The binder covers a largely helical surface of a Sel1 repeat-containing protein from Bacillota, where small nonpolar side chains and aromatic rings lie among charged residues. No design here has been made or assayed, and all structures and outcomes are computed.

Target sequence: MKKIVNIQDYRDAAEAPEGEKIEAHGLLAQDKWVALVDNAARGDLEAIADLAESYLKGTFGEKDLKKARKWCAYAAKKGHKRAIELLKEIPE

Starting minibinder, 93 residues: SLISKMSFDEFFNFIKELAKDAEKEKDEKKKKRKINLIKRFLYMGAGFGLFDEVTEDKKKEVLSYFKDLDPDLKKIIIKLINKFFEFIKKINQ

Co-folded model of the target and the binder:
Amino acid sequence: MKKIVNIQDYRDAAEAPEGEKIEAHGLLAQDKWVALVDNAARGDLEAIADLAESYLKGTFGEKDLKKARKWCAYAAKKGHKRAIELLKEIPE
Amino acid sequence: SLISKMSFDEFFNFIKELAKDAEKEKDEKKKKRKINLIKRFLYMGAGFGLFDEVTEDKKKEVLSYFKDLDPDLKKIIIKLINKFFEFIKKINQ
């Protein structure tokens, strides 16, 4: 019942000229977000730390402290120095 | 974000609808744009945790959503979904 995304907005986005920013459904698929998630999914610890920080600050959407801590802890466990320091800033 | 508020089932059914729409597209440039949008939505879903708490049964269910797609489109979608499931498995270790 909570259909918050509709297919017409997707079709309209597909008609848009290349390079035009598309504000569909409250969050655009930003190139920066896509690259960050892609690099993190490949195991890039710097990208995982960046993604954790984005969840902490709400850079690409709403803050998500649980997710920020989970991803940051993973990178910290792997020895990533920035993630170790960032983890101290994330509430339990 | 609208995607971050969707349930697992709502999200993947939406992806299924988009994939069927892209499959019907006759204009190759529009089709590529539609496929790119689908990929972006999959990346957004992964980043917002839609893959995070998935059982093996649920994973099989999701992969079955795309069984009847055109082989090239199916391959793109399935590869990306599996990539995110494998990544979440690592994070949860």

Each round changes the current lead, the best design so far.

## Round 1: Ile91Glu

Ile91, in the binder's fourth helix, rests against target Lys70 and Tyr74. With glutamate there, the modelled interface deteriorates sharply, and the starting design remains the current lead. No reliable bound arrangement emerges. The likely problem is placing a carboxylate against a ring and the hydrocarbon stem of a lysine, despite the positive charge nearby.

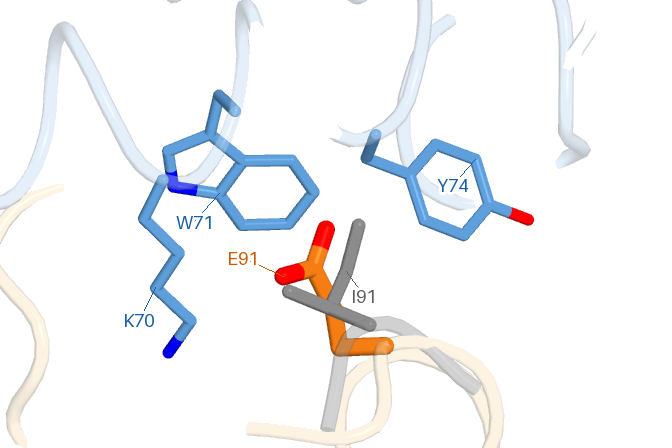
Ile91Glu is shown with the old side chain in gray, the new one in orange, and target Lys70, Trp71 and Tyr74 in blue. Each close-up shows one of several predicted models, with close polar atoms joined by dashes; a bond that most other predictions lack is treated as absent in the text.

## Round 2: Arg40Leu

In the second helix, binder Arg40 forms a salt bridge with target Asp31, hydrogen-bonds to the Ala29 backbone and touches Val34. Leucine leaves predicted binding about level and is not kept. It only grazes Val34, and binder Leu37 loses target Ala13 and Ala14. A new salt bridge from binder Lys29 to target Glu18 may compensate, as may binder Lys83 no longer lying near the like-charged target Arg42.

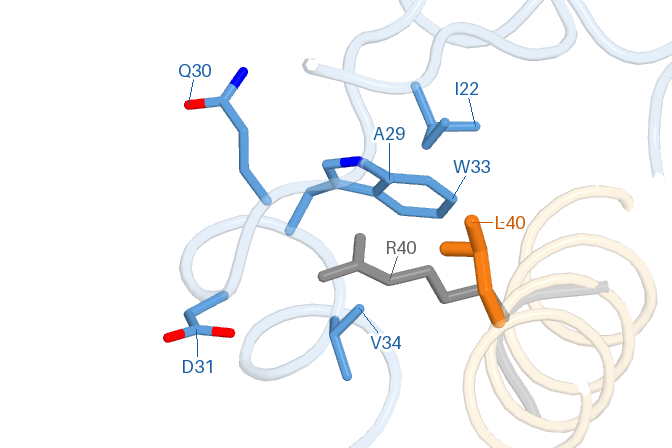
Arg40Leu is shown with target Ala29, Asp31 and Val34.

## Round 3: Phe87Arg

Phe87, in the binder's fourth helix, lies against target Ala40, Ala41, Ile48 and Trp71. The arginine variant is expected to be a stronger binder and becomes the current lead. Arg87 still touches Ala41 and Trp71, and adds hydrogen bonds to target Tyr74 and the backbone of Ala40, Ala41 and Arg42. Carbonyls exposed at the end of a target helix probably suit its charged tip, while its stem preserves some nonpolar contact.

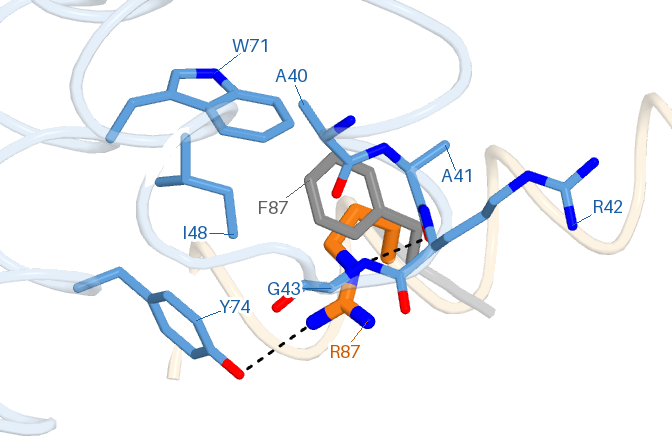
Phe87Arg is shown with target Ala40, Ala41, Arg42, Trp71 and Tyr74.

## Round 4: Asn92Ile

Near the end of the fourth helix, binder Asn92 hydrogen-bonds to target Lys70. Isoleucine is expected to give a far weaker binder and is dropped. The variant cannot be placed with confidence. An isoleucine side chain cannot accept that hydrogen bond, which may account for the loss.

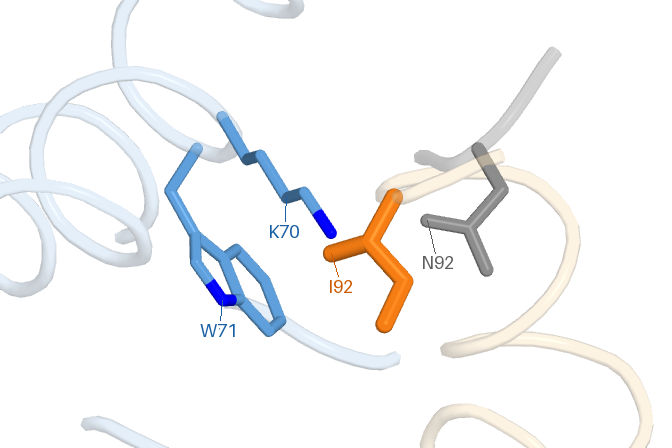
Asn92Ile appears beside target Lys70 and Trp71.

## Round 5: Tyr43Arg

Binder Tyr43, in the second helix, covers target Val34, Val37 and Asp38, and hydrogen-bonds to the aspartate. The modelled interface holds roughly steady with arginine, so tyrosine stays. Arg43 forms a salt bridge with Asp38 and keeps Val34 but gives up Val37, while binder Met44 gains target Leu28. These gains and losses plausibly cancel.

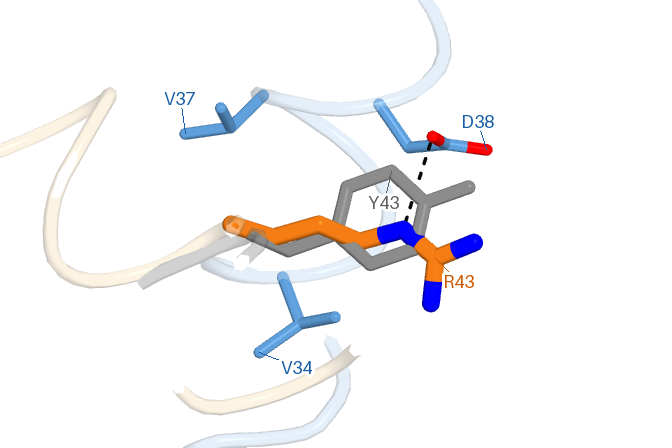
Tyr43Arg is shown with target Val34, Val37 and Asp38.

## Round 6: Leu2Glu + Leu18Phe + Phe48Tyr

Leu2, in the binder's opening loop, touches target Lys3 and Val5. Binder Leu18, in the first helix, meets target Ile7 and Tyr10, and binder Phe48, in the second, meets target Trp33. The modelled interface deteriorates, and the set is discarded.

Glu2 shifts to target Ile4. Phe18 adds target Arg11 but loses a backbone hydrogen bond to Tyr10, and other binder contacts with Asn6, Tyr10 and Ala14 disappear. Tyr48 keeps Trp33 and gains hydrogen bonds with target Phe60 and Lys67. Disruption around the target's first helix may outweigh those gains, though no single change can be blamed.

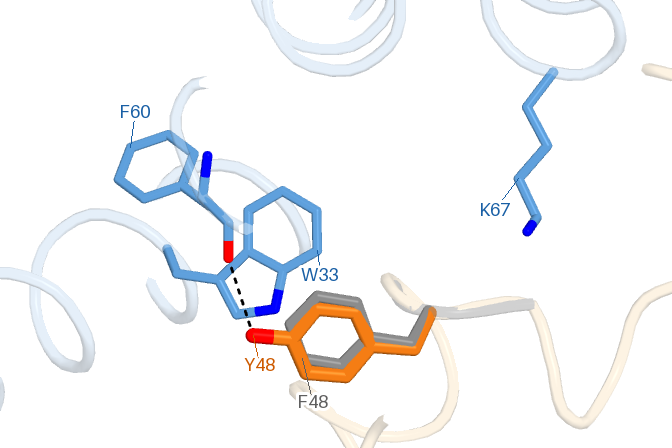
Phe48Tyr appears with target Trp33, Phe60 and Lys67.

## Round 7: Asp52Gln

From a binder loop, Asp52 makes a salt bridge with target Lys67. A much weaker binder is expected with glutamine, and aspartate is retained. The prediction settles on no dependable complex, suggesting that a neutral polar group cannot replace the charge pair.

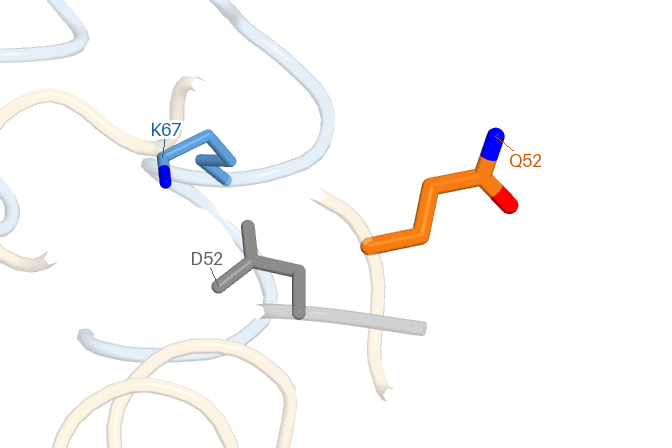
Asp52Gln is overlaid on the current lead's pose beside target Lys67.

## Round 8: Leu2Phe + Lys30Arg + Ala46Leu

Binder Leu2 contacts target Lys3 and Val5. In the binder's second helix, Lys30 forms a salt bridge with target Glu15, and Ala46 just reaches target Val37. Together the changes make the modelled interface deteriorate, and none is kept.

Phe2 retains only Val5, Arg30 touches target Ala14 and Glu15 without the salt bridge, and Leu46 sits against Val37. Binder Lys83 also loses target Ala41. The missing charge pair is a possible cause, but its effect is not isolated.

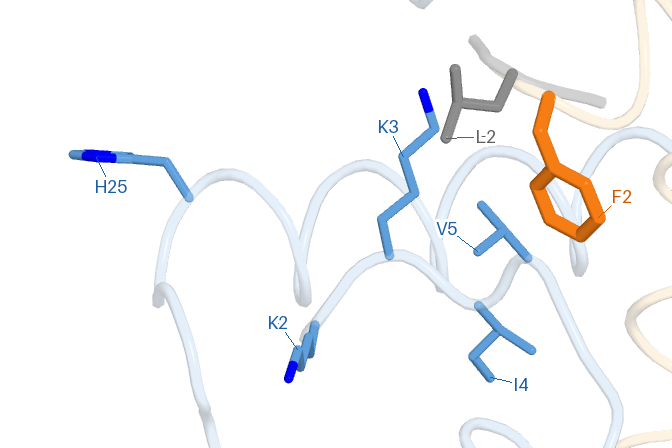
Leu2Phe is shown with target Lys3, Ile4, Val5 and His25.

## Round 9: Arg40Ile

In the current lead, binder Arg40 pairs with target Asp31. The isoleucine variant is expected to be a weaker binder, so arginine stays. Ile40 makes only slight contact with target Val34, while binder Leu37 loses target Ala14 and binder Phe48 loses target Trp33. Leucine also removes the salt bridge, at no clear cost, so the difference may lie in isoleucine's branching near the backbone, which suits a helix less well.

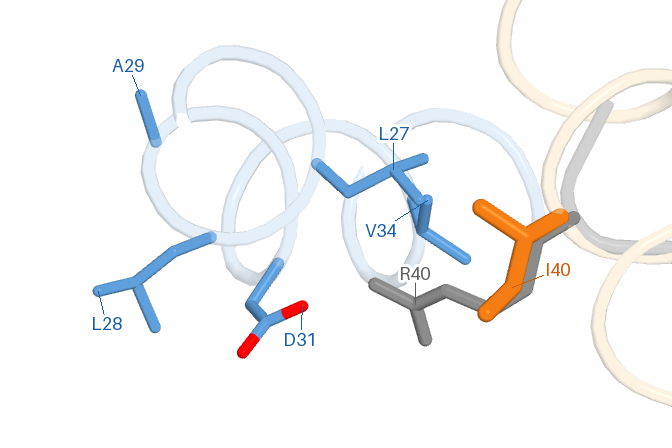
Arg40Ile appears with target Leu28, Ala29, Asp31 and Val34.

## Round 10: Tyr43Lys + Phe48Tyr + Thr55Asp

Binder Tyr43 lies over target Val34, Val37 and Asp38, and binder Phe48 against target Trp33. Thr55, in a binder loop, has no consistent partner on the target. The modelled interface improves, and all three changes enter the current lead.

Lys43 touches Val34 and forms a salt bridge with Asp38. Tyr48 keeps Trp33 and hydrogen-bonds to target Gln30 and, through its own backbone, Lys67. Asp55 finds no steady partner. The added polar contacts may help, but credit belongs to the set: a similar salt bridge brings no gain in round 5, and Tyr48 is also part of the losing combination in round 6.

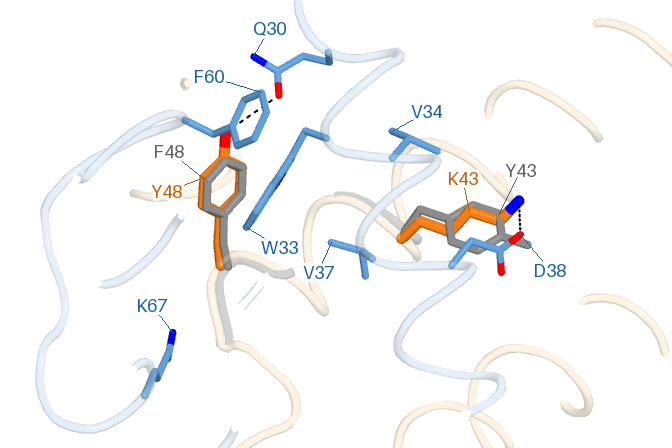
Tyr43Lys + Phe48Tyr is shown with target Gln30, Trp33, Val34, Asp38 and Lys67.

## Round 11: Leu2Gln

Binder Leu2 now has no persistent contact with the target. Predicted binding is essentially unchanged with glutamine, which is not adopted. Gln2 brushes target Val5 and His25, probably too lightly to matter.

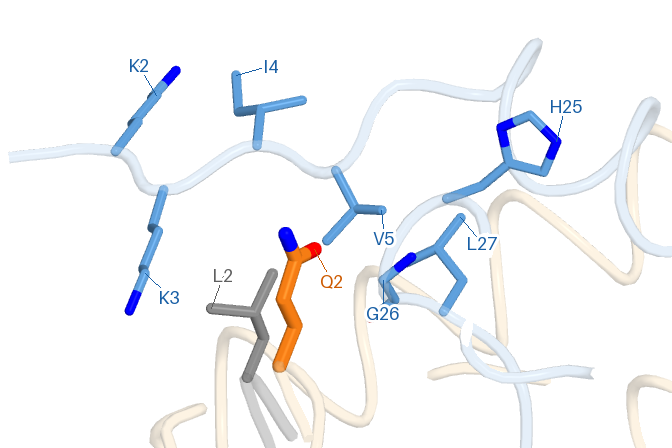
Leu2Gln appears with target Val5, His25 and Leu27.

## Round 12: Asp52Trp + Phe84Ile + Lys90Leu

Binder Asp52 pairs with target Lys67. In the binder's fourth helix, Phe84 leans on target Ala41 and Lys90 skims target Tyr74. The modelled interface deteriorates severely, and the current lead stands. The variant's position is too uncertain to assign contacts. Given round 7, losing Asp52 could be enough, although the other changes may contribute.

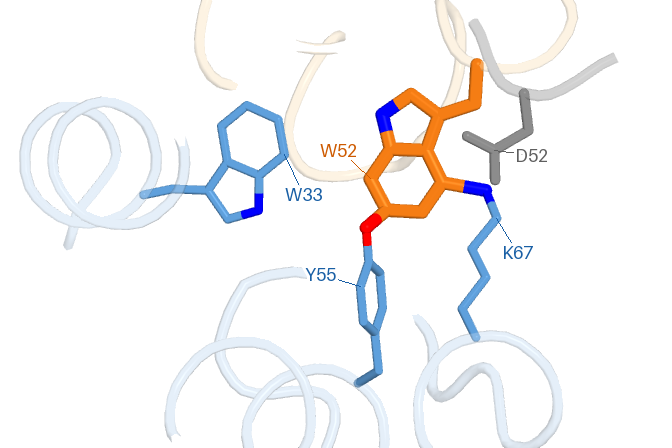
Asp52Trp is shown with target Trp33, Tyr55 and Lys67.

## Round 13: Lys5His

Lys5 sits in the binder's opening loop without a lasting target contact. With histidine, the design is expected to be a far weaker binder and is set aside. No trustworthy complex is predicted, and the contacts do not explain why.

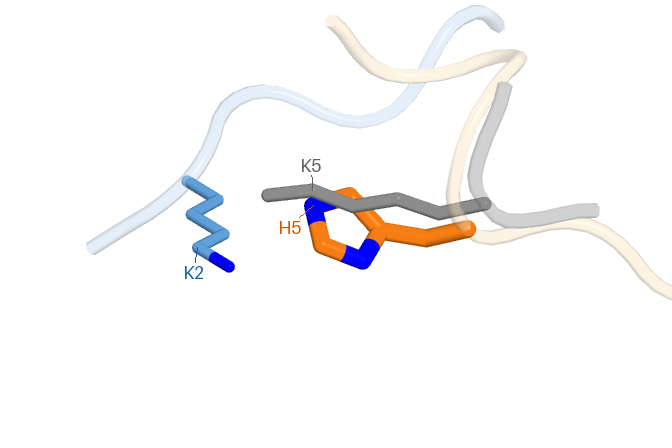
Lys5His is overlaid on the current lead's pose near target Lys2.

## Round 14: Arg33Gln

From the second helix, binder Arg33 hydrogen-bonds to the backbone of target Ala14. Glutamine makes the modelled interface deteriorate greatly and is rejected. The binder's placement becomes unreliable. Glutamine can donate a hydrogen bond, but it may lack the reach or charge that this carbonyl near a helix end favors.

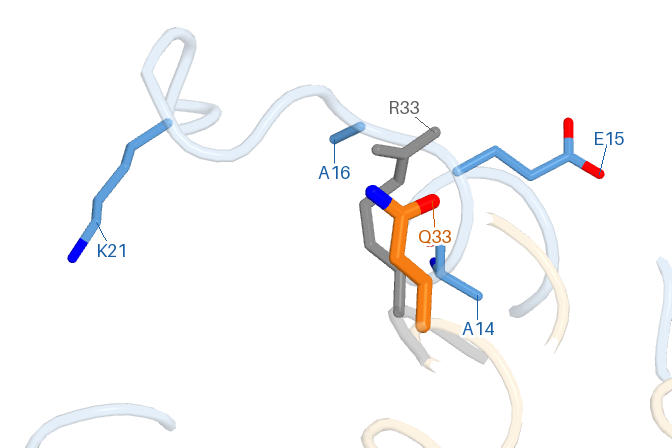
Arg33Gln appears with target Ala14, Glu15, Ala16 and Lys21.

## Round 15: Phe84Lys

The ring of binder Phe84 covers target Ala41. Lysine is expected to yield a much weaker binder, so phenylalanine remains. No convincing bound structure results. A flexible, charged side chain is probably a poor cover for alanine's methyl group, and it might also unsettle the binder's own helical packing.

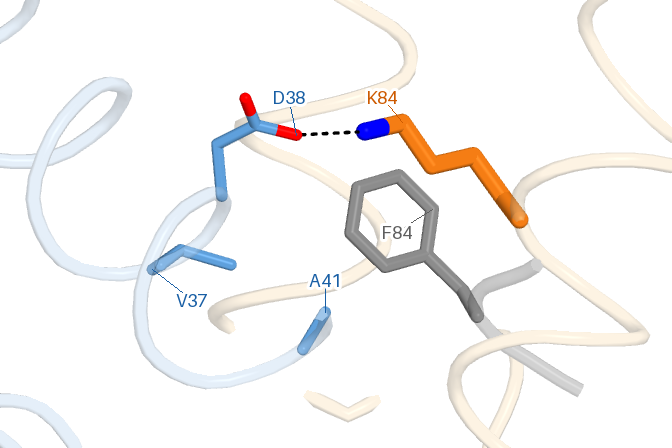
Phe84Lys is shown with target Val37, Asp38 and Ala41.

## Round 16: Lys5Glu

This change reverses the charge of binder Lys5, which has no stable target partner. The modelled interface deteriorates steeply, and lysine is kept. As with histidine, the binder has no well-defined place on the target. Both replacements remove a positive charge, but no contact accounts for the sensitivity.

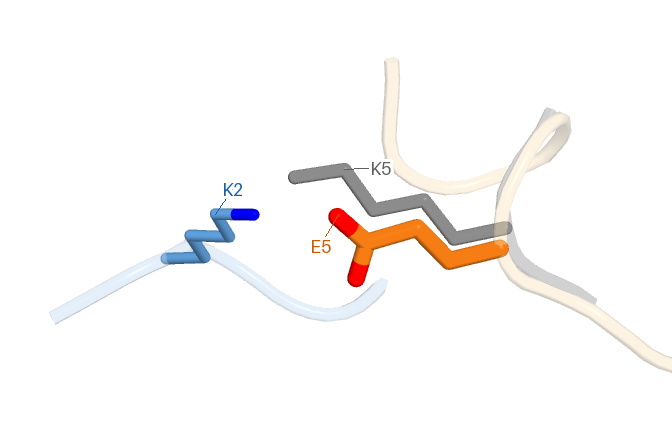
Lys5Glu is overlaid on the current lead's pose near target Lys2.

## Round 17: Ala46Phe

Binder Ala46, in the second helix, makes only glancing contact with target Val37. The phenylalanine variant is expected to be a stronger binder and becomes the current lead. Its ring lies against target Val37, Ala41 and Trp71, apparently filling nonpolar space that alanine leaves empty. Leucine in round 8 reaches only Val37, though the accompanying changes prevent a clean comparison.

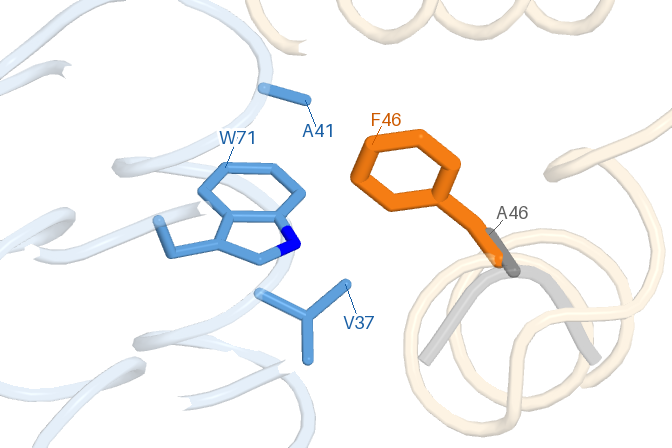
Ala46Phe appears with target Val37, Ala41 and Trp71.

## What the target wants from a binder

The best design overall carries Tyr43Lys + Ala46Phe + Phe48Tyr + Thr55Asp + Phe87Arg. Its interface is confidently modelled, and it is expected to be a far stronger binder than the starting design.

Final sequence: SLISKMSFDEFFNFIKELAKDAEKEKDEKKKKRKINLIKRFLKMGFGYGLFDEVDEDKKKEVLSYFKDLDPDLKKIIIKLINKFFERIKKINQ

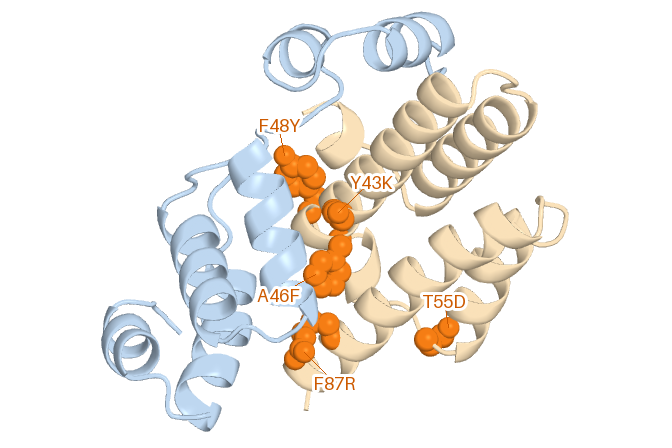
The final complex is shown with the target in pale blue, the binder in pale orange and side chains that differ from the start as orange spheres.

The predictions favor thorough coverage of the target patch formed by Val37, Ala41, Trp71 and Tyr74. Both individually demonstrated gains lie there: a large nonpolar ring at binder position 46, and an arginine at 87 that combines nonpolar contact with hydrogen bonds. Nearby, binder Phe84 and Ile91 are best kept hydrophobic, since the charged replacement tried at each fares very poorly.

They also favor keeping specific polar links, from binder Arg33 to the target Ala14 backbone, binder Asp52 to target Lys67, and binder Asn92 to target Lys70. These positions appear to need a long donor, a negative charge and a hydrogen-bond acceptor, respectively. Binder Lys43, Tyr48 and Asp55 are supported as a group. Binder Leu18, Leu37, Phe41 and Met44 cover the target around Tyr10, Leu27 and Leu28, but none is varied alone.

Glutamine at binder position 2 and leucine at 40 are tolerated without predicted benefit. The predictions argue against isoleucine at 40 and against replacing binder Lys5, which shows that a residue with no steady target contact is not necessarily free to change.